# Reworking a minibinder against a DUF4830 domain-containing protein

The target is a DUF4830 domain-containing protein from Bacillales.

Target sequence: MRSKGIYFISLILLLVACSAQENEQHNKYLSEYGWHAKKLLAKETFVLKMPEELLVNYEANALFFFREYEGEEVTQFLYLLKERDTERERLKAVIYECNGEIIGGHGILPNWIPGIFRLEDKERLQEDKKI

Starting binder: EERKFIFHFEFQKGNLIMHFFLIIKVPGDDPEASLKEALAEAEKRARELLREFFGEDDDDARLRLYSAAEDENLRRIQ

Predicted structure:
């Protein structure tokens, strides 16, 4: 009886610690480029098999990390950001991990085309009056 | 003479979400007819990519058009 309660409490603490570390790592990554997460919207793990046209699409936006990880198991994290566009709609960010390490990410700009941007581009987006 | 349109799409299956854009060039002088033609082609190509990405026609996968624009002044929006 007692040992089962201890294992349950320990498992809960381990899960909370892992979530806190992921949040801290992602917050640090985003803040490095001037972005601030408001809420995790989705998390999914999958084997990365990008159609060639999608890879070229991302590479046209200077997102080159996908090819290196083709065929690997990756985890996608989708965040709502605190920052808003000029239409007052909050932006989103996507972070990819492989083997627990961040391999790259990008932003989603809901009211402009092409709507995908490098996380490093915050100043450019402000200068172009997108945000 | 060609018109160039850019479409921003979202794929979603469960919690997996992918955003992408397609550039479609169509002939014609009529902006409304050209947009209608370009959208039809974009949706066709987007659905082909959806099938390729998820491996088959999947009833749980969804395609959503986020926005569209005609290119001339949006070529450098990144």
């Amino acid at each position: 009886m007692r040992s089962k309660g201890i294992y349950f409490i320990s498992l809960i603490l381990l899960l909370v610690a892992c979530s806190a570390q992921e949040n801290e790592q992602h917050n640090k990554y985003l803040s490095e480029y001037g972005w601030h997460a408001k809420k995790l919207l989705a998390k999914e793990t999958f084997v990365l098999k990008m159609p060639e046209e999608l890879l070229v699409n991302y590479e046209a936006n200077a997102l080159f990390f996908f090819r290196e990880y083709e065929g690997e198991e990756v985890t996608q994290f989708l965040y709502l950001l605190k920052e808003r566009d000029t239409e007052r709609e909050r932006l989103k960010a996507v972070i990819y991990e492989c083997n627990g390490e961040i391999i790259g990410g990008h932003g989603i700009l809901p009211n402009w085309i092409p709507g995908i941007f490098r996380l490093e581009d915050k100043e450019r987006l402000q200068e172009d009056k997108k945000i | 003479e060609e018109r160039k349109f850019i479409f921003h799409f979202e794929f979603q299956k469960g919690n997996l979400i992918m955003h992408f854009f397609l550039i479609i060039k169509v002939p014609g002088d009529d902006p409304e007819a050209s947009l209608k033609e370009a959208l039809a082609e974009a949706e066709k190509r987007a659905r082909e990519l959806l099938r390729e990405f998820f491996g088959e026609d999947d009833d749980d996968a969804r395609l959503r058009l986020y926005s569209a624009a005609e290119d001339e002044n949006l070529r450098r929006i990144q």

Nothing here was measured experimentally; the structures and the effects on binding are all computational predictions.

## Variant 1: His8Arg

With His8Arg applied, binding to the target is presumably maintained. His8, on the binder's first strand, rests against target Gly115. Arginine keeps that contact, adds Ile113, and hydrogen-bonds to the backbone of Leu109, Trp112 and Pro114 in the same target loop. Binder Asn15 and Phe53 also gain contacts, but His19 loses target Ile116 and Ala69 loses target Ile113. Gains and losses may simply cancel, and the starting design remains the incumbent.

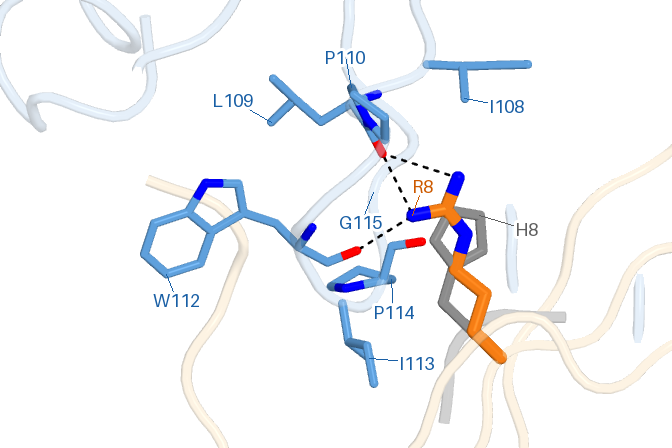
His8Arg beside target residues Ile108 to Gly115, with the old side chain in gray, the new one in orange and the target's residues in blue. In every panel, a dashed line is a polar contact in that particular model; the discussion ignores those that don't recur across predictions.

## Variant 2: Arg76Lys

The binder is changed by Arg76Lys, and the prediction for binding is no net effect. Arg76, in the binder's second helix, has no persistent contact with the target, whereas lysine lies against target Asn111 and hydrogen-bonds to it. A bond from such a flexible side chain may be worth little more than the water it displaces. The swap is not kept.

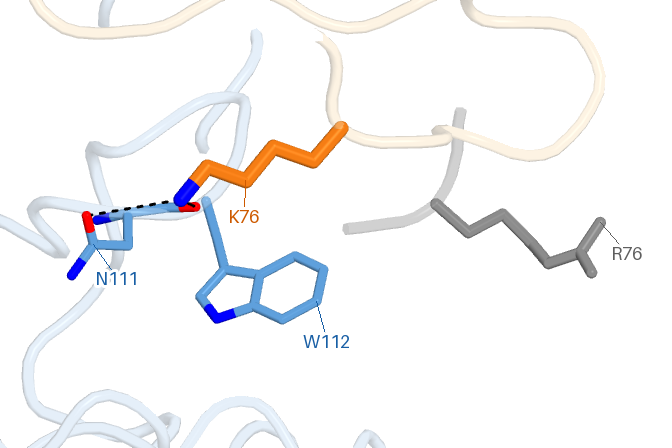
Arg76Lys near target Asn111 and Trp112, with the old binder superimposed on the new pose.

## Variant 3: Ser67Ala

Basically, Ser67Ala leaves predicted binding where it was. Ser67, on the binder's third strand, only grazes target Pro110, Trp112 and Ile113. Alanine settles against target Asn111 and Ile113, and binder His8 gains a hydrogen bond to the backbone of target Trp112. The serine hydroxyl seems dispensable, but removing it brings no advantage, so the incumbent stays.

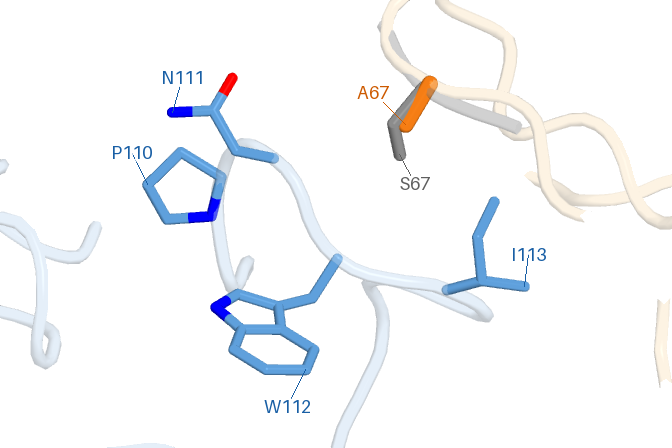
Ser67Ala with target Pro110, Asn111, Trp112 and Ile113.

## Variant 4: Ala68Val

Our model suggests that Ala68Val does not affect recognition of the target. One step along the same binder strand, alanine and valine alike merely brush target Ile113, although binder His8 now reaches that residue. The extra methyl groups apparently find little target surface to bury, and the swap is set aside.

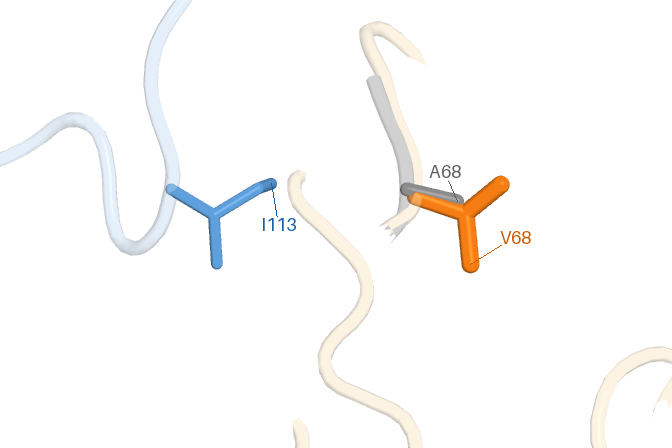
Ala68Val next to target Ile113.

## Variant 5: Met18Gln

With Met18Gln applied, predicted binding is enhanced. Met18, on the binder's second strand, lies against target Met50 and Tyr58. Glutamine trades that packing for hydrogen bonds to target Tyr58, Gln76 and Tyr96. Its amide can both donate and accept, so it probably satisfies polar groups that methionine could at best cover.

Around it, binder Ile6, Phe21 and Leu22 gain contact with target Pro114, Asn61 and Glu53, respectively, while binder Leu16 leaves target Gln76 and binder Phe53 leaves target Lys49. This variant becomes the incumbent.

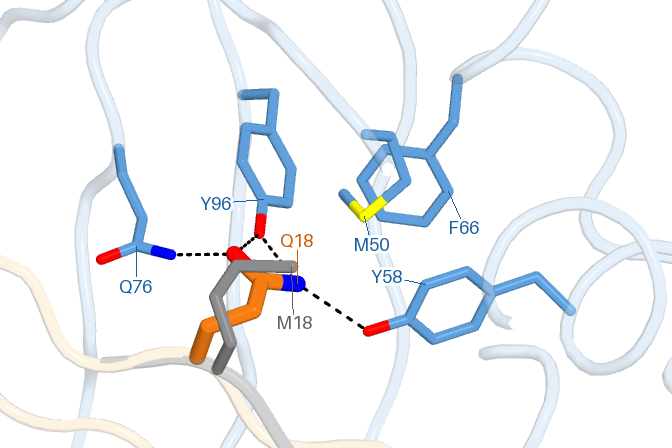
Met18Gln among target Met50, Tyr58, Phe66, Gln76 and Tyr96.

## Variant 6: Tyr66Phe

Next comes Tyr66Phe, and what follows for binding in the model is no net change. Tyr66, on the binder's third strand, sits against target Pro110. Phenylalanine holds that contact and adds target Ile108, while binder Phe53 picks up target Phe46. The ring seems to serve equally well without its hydroxyl, and the incumbent keeps its tyrosine.

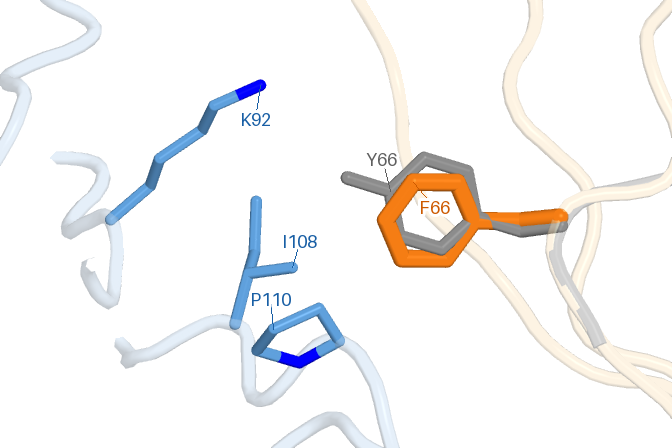
Tyr66Phe with target Lys92, Ile108 and Pro110.

## Variant 7: His8Arg

Basically, His8Arg, now alongside Gln18, pushes predicted binding sharply downward. Arginine gives up the histidine's contact with target Gly115 and hydrogen-bonds to the backbone of target Leu109 and Pro110. Binder Phe21 gains target Ile116, but binder Ile6, His19 and Tyr66 lose target Pro114, Ile116 and Pro110, respectively. A swap that was neutral in the starting design may be harder to accommodate in this one, with the long side chain disturbing its neighbors' packing. His8 stays.

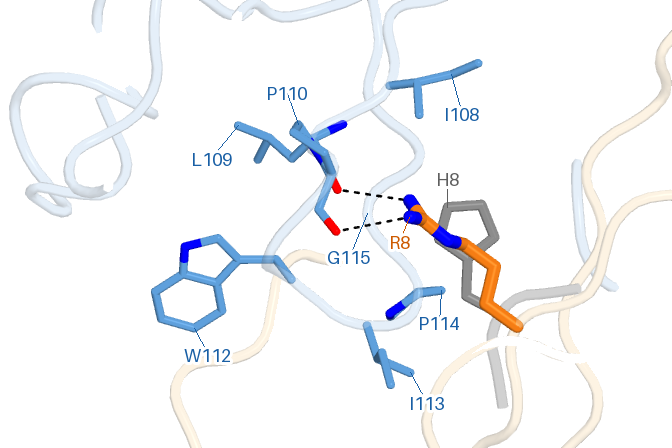
His8Arg in the Gln18 binder, alongside target residues Ile108 to Gly115.

## Variant 8: His19Arg

Our model suggests that His19Arg severely hinders recognition of the target. His19, on the binder's second strand, makes a backbone hydrogen bond to target Tyr58 and nestles against target Ile108 and Ile116. With arginine, the binder cannot be placed reliably, so there are no new contacts to interpret. A long, charged side chain plausibly fits poorly against these isoleucines. The swap is dropped.

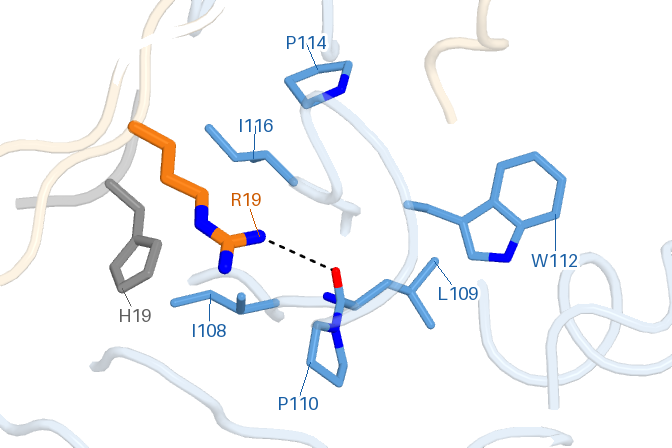
His19Arg with target Ile108, Leu109, Pro110, Trp112, Pro114 and Ile116.

## Variant 9: His19Leu

With His19Leu applied, binding is expected to be greatly reduced. Yet leucine preserves the backbone bond to target Tyr58 and the contacts with Ile108 and Ile116, so the local contacts do not explain the drop. Farther off, binder Ile6, His8 and Ile17 lose target Pro114, Gly115 and Leu78, respectively, while binder Phe53 regains target Lys49. Since both a charged and a hydrophobic replacement fare badly, histidine's flat shape or polarity may be what counts. It is retained.

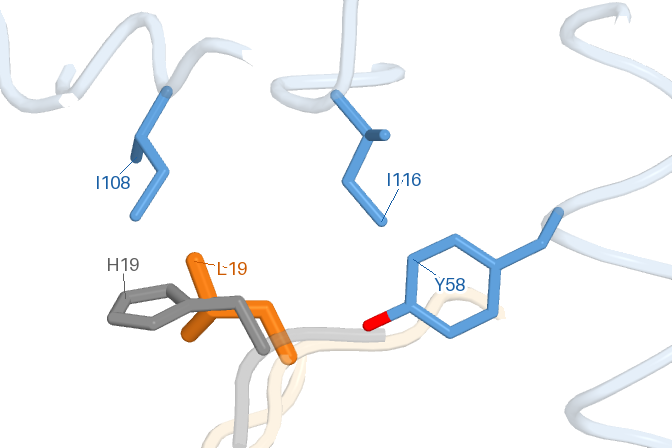
His19Leu against target Tyr58, Ile108 and Ile116.

## Variant 10: Phe53Met

The binder is changed by Phe53Met, and the predicted consequence is stronger binding. At this position in the binder's first helix, both side chains contact target Met50 and Pro51. The differences lie elsewhere: binder Ile17, Phe54 and Tyr66 gain target Ala42, Phe46 and Ile108, respectively, while binder His19 loses target Ile116. Methionine is still hydrophobic but slimmer and more pliable, which may let its neighbors seat better. The new incumbent carries both Gln18 and Met53.

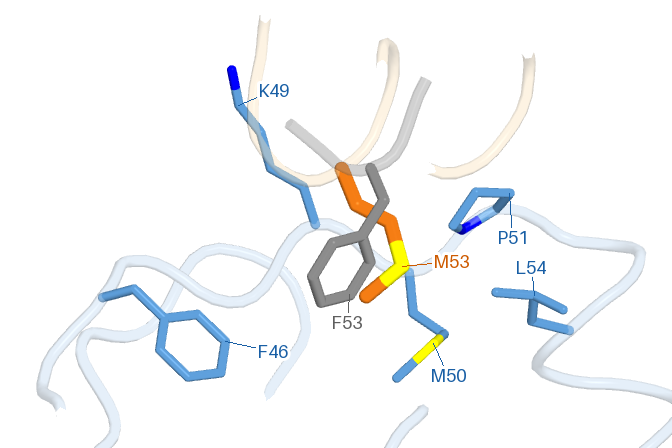
Phe53Met with target Phe46, Lys49, Met50, Pro51 and Leu54.

## Variant 11: His8Arg

Basically, His8Arg on this incumbent drives computed binding far down. His8 now hydrogen-bonds to the backbone of target Pro114 and lies against Gly115 and Ile116. Arginine bonds to the backbone of target Leu109, Pro110, Trp112 and Pro114, but its packing shifts to Pro110. Binder Tyr66 loses target Ile108, while binder Arg75 gains a salt bridge to target Glu87 and contact with Trp112.

In both designs containing Gln18, arginine leaves target Gly115 and fares badly; in the starting design it kept that contact and was neutral. Close fit to this loop may matter more than added hydrogen bonds. The incumbent stands.

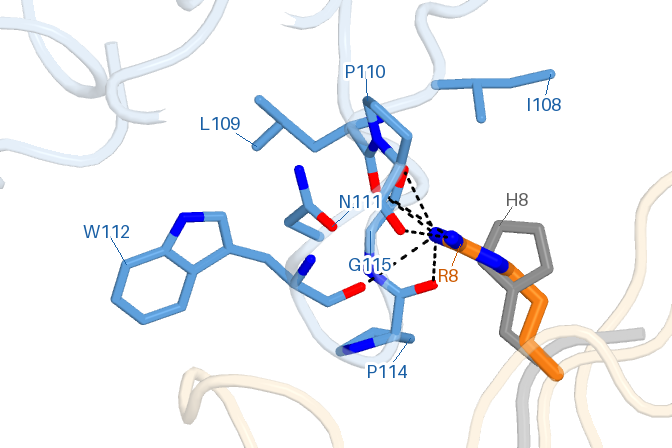
His8Arg in the Gln18 and Met53 binder, with target Ile108 to Trp112, Pro114 and Gly115.

## Variant 12: Phe20Pro

Our model suggests that Phe20Pro strongly impairs recognition of the target. Phe20, on the binder's second strand, presses against target Leu54, which proline scarcely reaches. Proline also lacks a backbone NH and probably distorts a strand central to the interface. Consistent with that, binder Gln18 loses its bond to target Gln76, and binder Ile6 and His8 lose target Pro114 and Ile116. New polar links, from binder Glu10 and Tyr66 to target Lys92 and from binder Ser67 to the target Trp112 backbone, do not compensate. Phe20 stays.

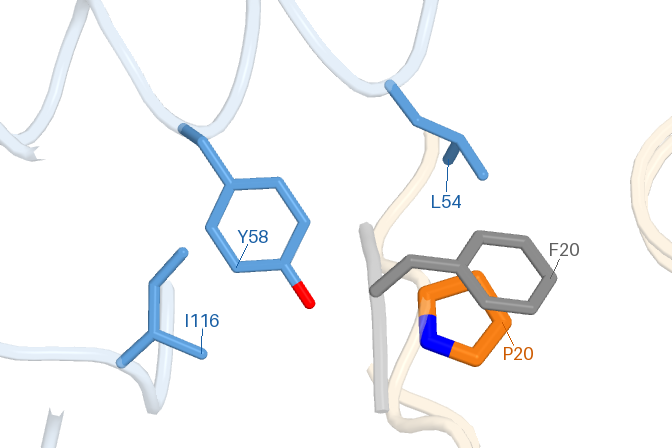
Phe20Pro with target Leu54, Tyr58 and Ile116.

## Variant 13: Arg45Ile

With Arg45Ile applied, binding is presumably reduced. Arg45, in the binder's first helix, forms a salt bridge with target Glu53. Isoleucine, short and uncharged, makes only glancing contact with the glutamate, and binder His8 also loses target Ile116. The missing charge pair is the likeliest cause, and arginine is kept.

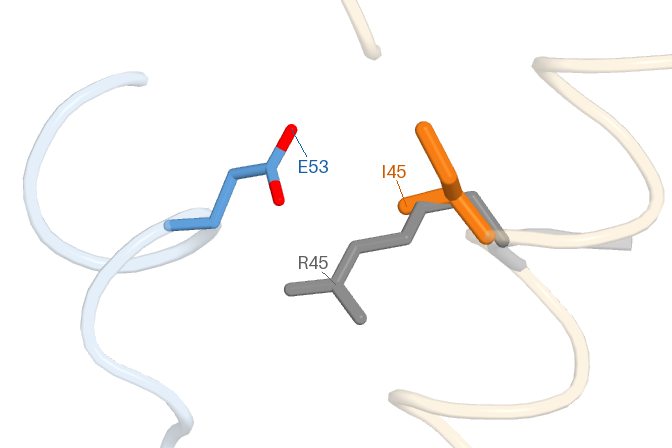
Arg45Ile opposite target Glu53.

## Variant 14: Phe7Gln

The swap is Phe7Gln, and what follows for predicted binding is impairment. Neither side chain at this position on the binder's first strand has a lasting contact with the target, so the contacts offer no explanation. Phenylalanine may help support the binder's own fold, holding neighboring Ile6 and His8 in place. The incumbent is unchanged.

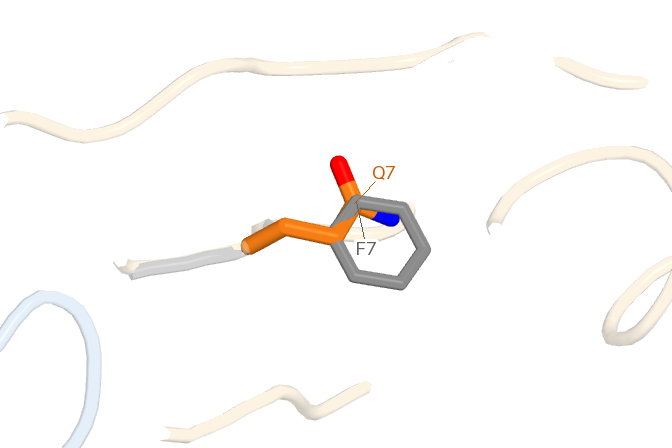
Phe7Gln, with no target residue close enough to be drawn.

## Variant 15: Asn73Asp

Basically, Asn73Asp moves predicted binding neither up nor down. Neither residue engages the target steadily from this spot in the binder's second helix, though binder Ser67 gains a hydrogen bond to the backbone of target Trp112. The added negative charge seems to be tolerated, but it is not carried forward.

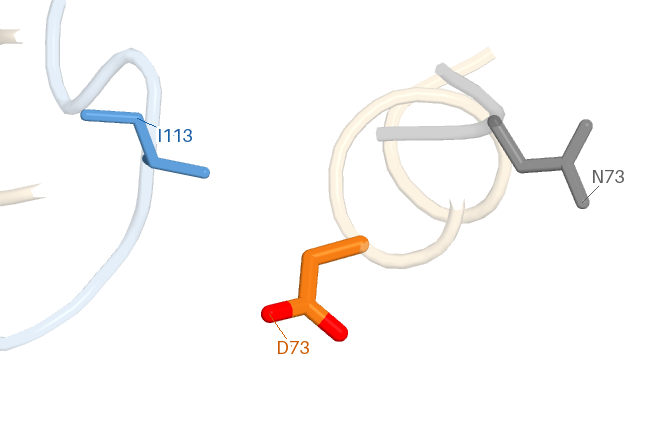
Asn73Asp near target Ile113, with the old binder superimposed on the new pose.

## Variant 16: Leu39Lys

Our model suggests that Leu39Lys makes no real difference to recognition of the target. Leu39, in the binder's first helix, stays clear of the target, and so does lysine. The position is probably exposed enough to accept a charge. The incumbent stays.

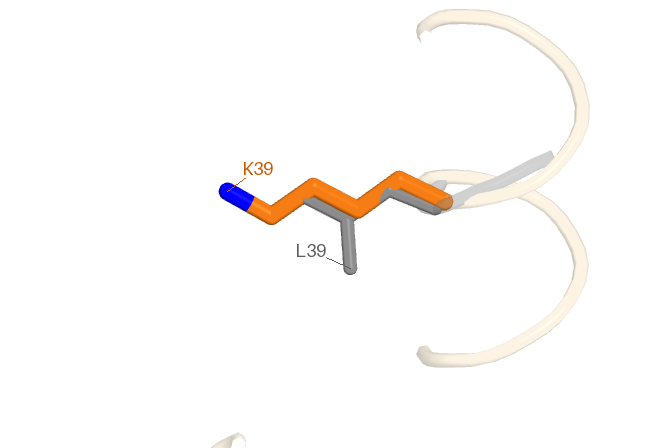
Leu39Lys, with no target residue near enough to show.

## The final design

The best design is variant 10, which combines Met18Gln and Phe53Met. It is predicted to bind far better than the starting design, and its interface is modelled with confidence.

Final binder: EERKFIFHFEFQKGNLIQHFFLIIKVPGDDPEASLKEALAEAEKRARELLREMFGEDDDDARLRLYSAAEDENLRRIQ

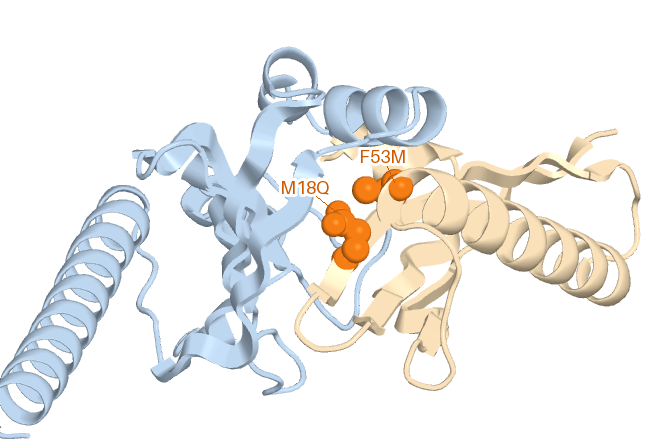
The whole final complex, with the target in pale blue, the binder in pale orange and the side chains that differ from the start as orange spheres.

## What this target wants from a binder

The predictions favor an interface built on the binder's second strand, with backbone hydrogen bonds from Ile17, His19 and Phe21 to target Gln76, Tyr58 and Asn57, respectively. Along that strand, they favor an amide at position 18 to meet target Tyr58, Gln76 and Tyr96, histidine at 19 beside target Ile108, and a large hydrophobic residue such as phenylalanine at 20 against target Leu54.

From the binder's first helix, the model prefers a positive charge at 45 for target Glu53, and flexible methionine over phenylalanine at 53, against target Met50 and Pro51. At the target loop from Leu109 to Ile116, it favors compact histidine at binder position 8 and accepts either tyrosine or phenylalanine at 66. The swaps tried at binder positions 39, 67, 68, 73 and 76 make little predicted difference.

The predictions argue against proline at binder position 20, arginine or leucine at 19, isoleucine at 45, and arginine at 8 once Gln18 is present. They also favor keeping binder Phe7, even though it has no steady hold on the target. Added hydrogen bonds alone are a poor guide: they accompany a predicted gain at position 18, but none at 8 or 76.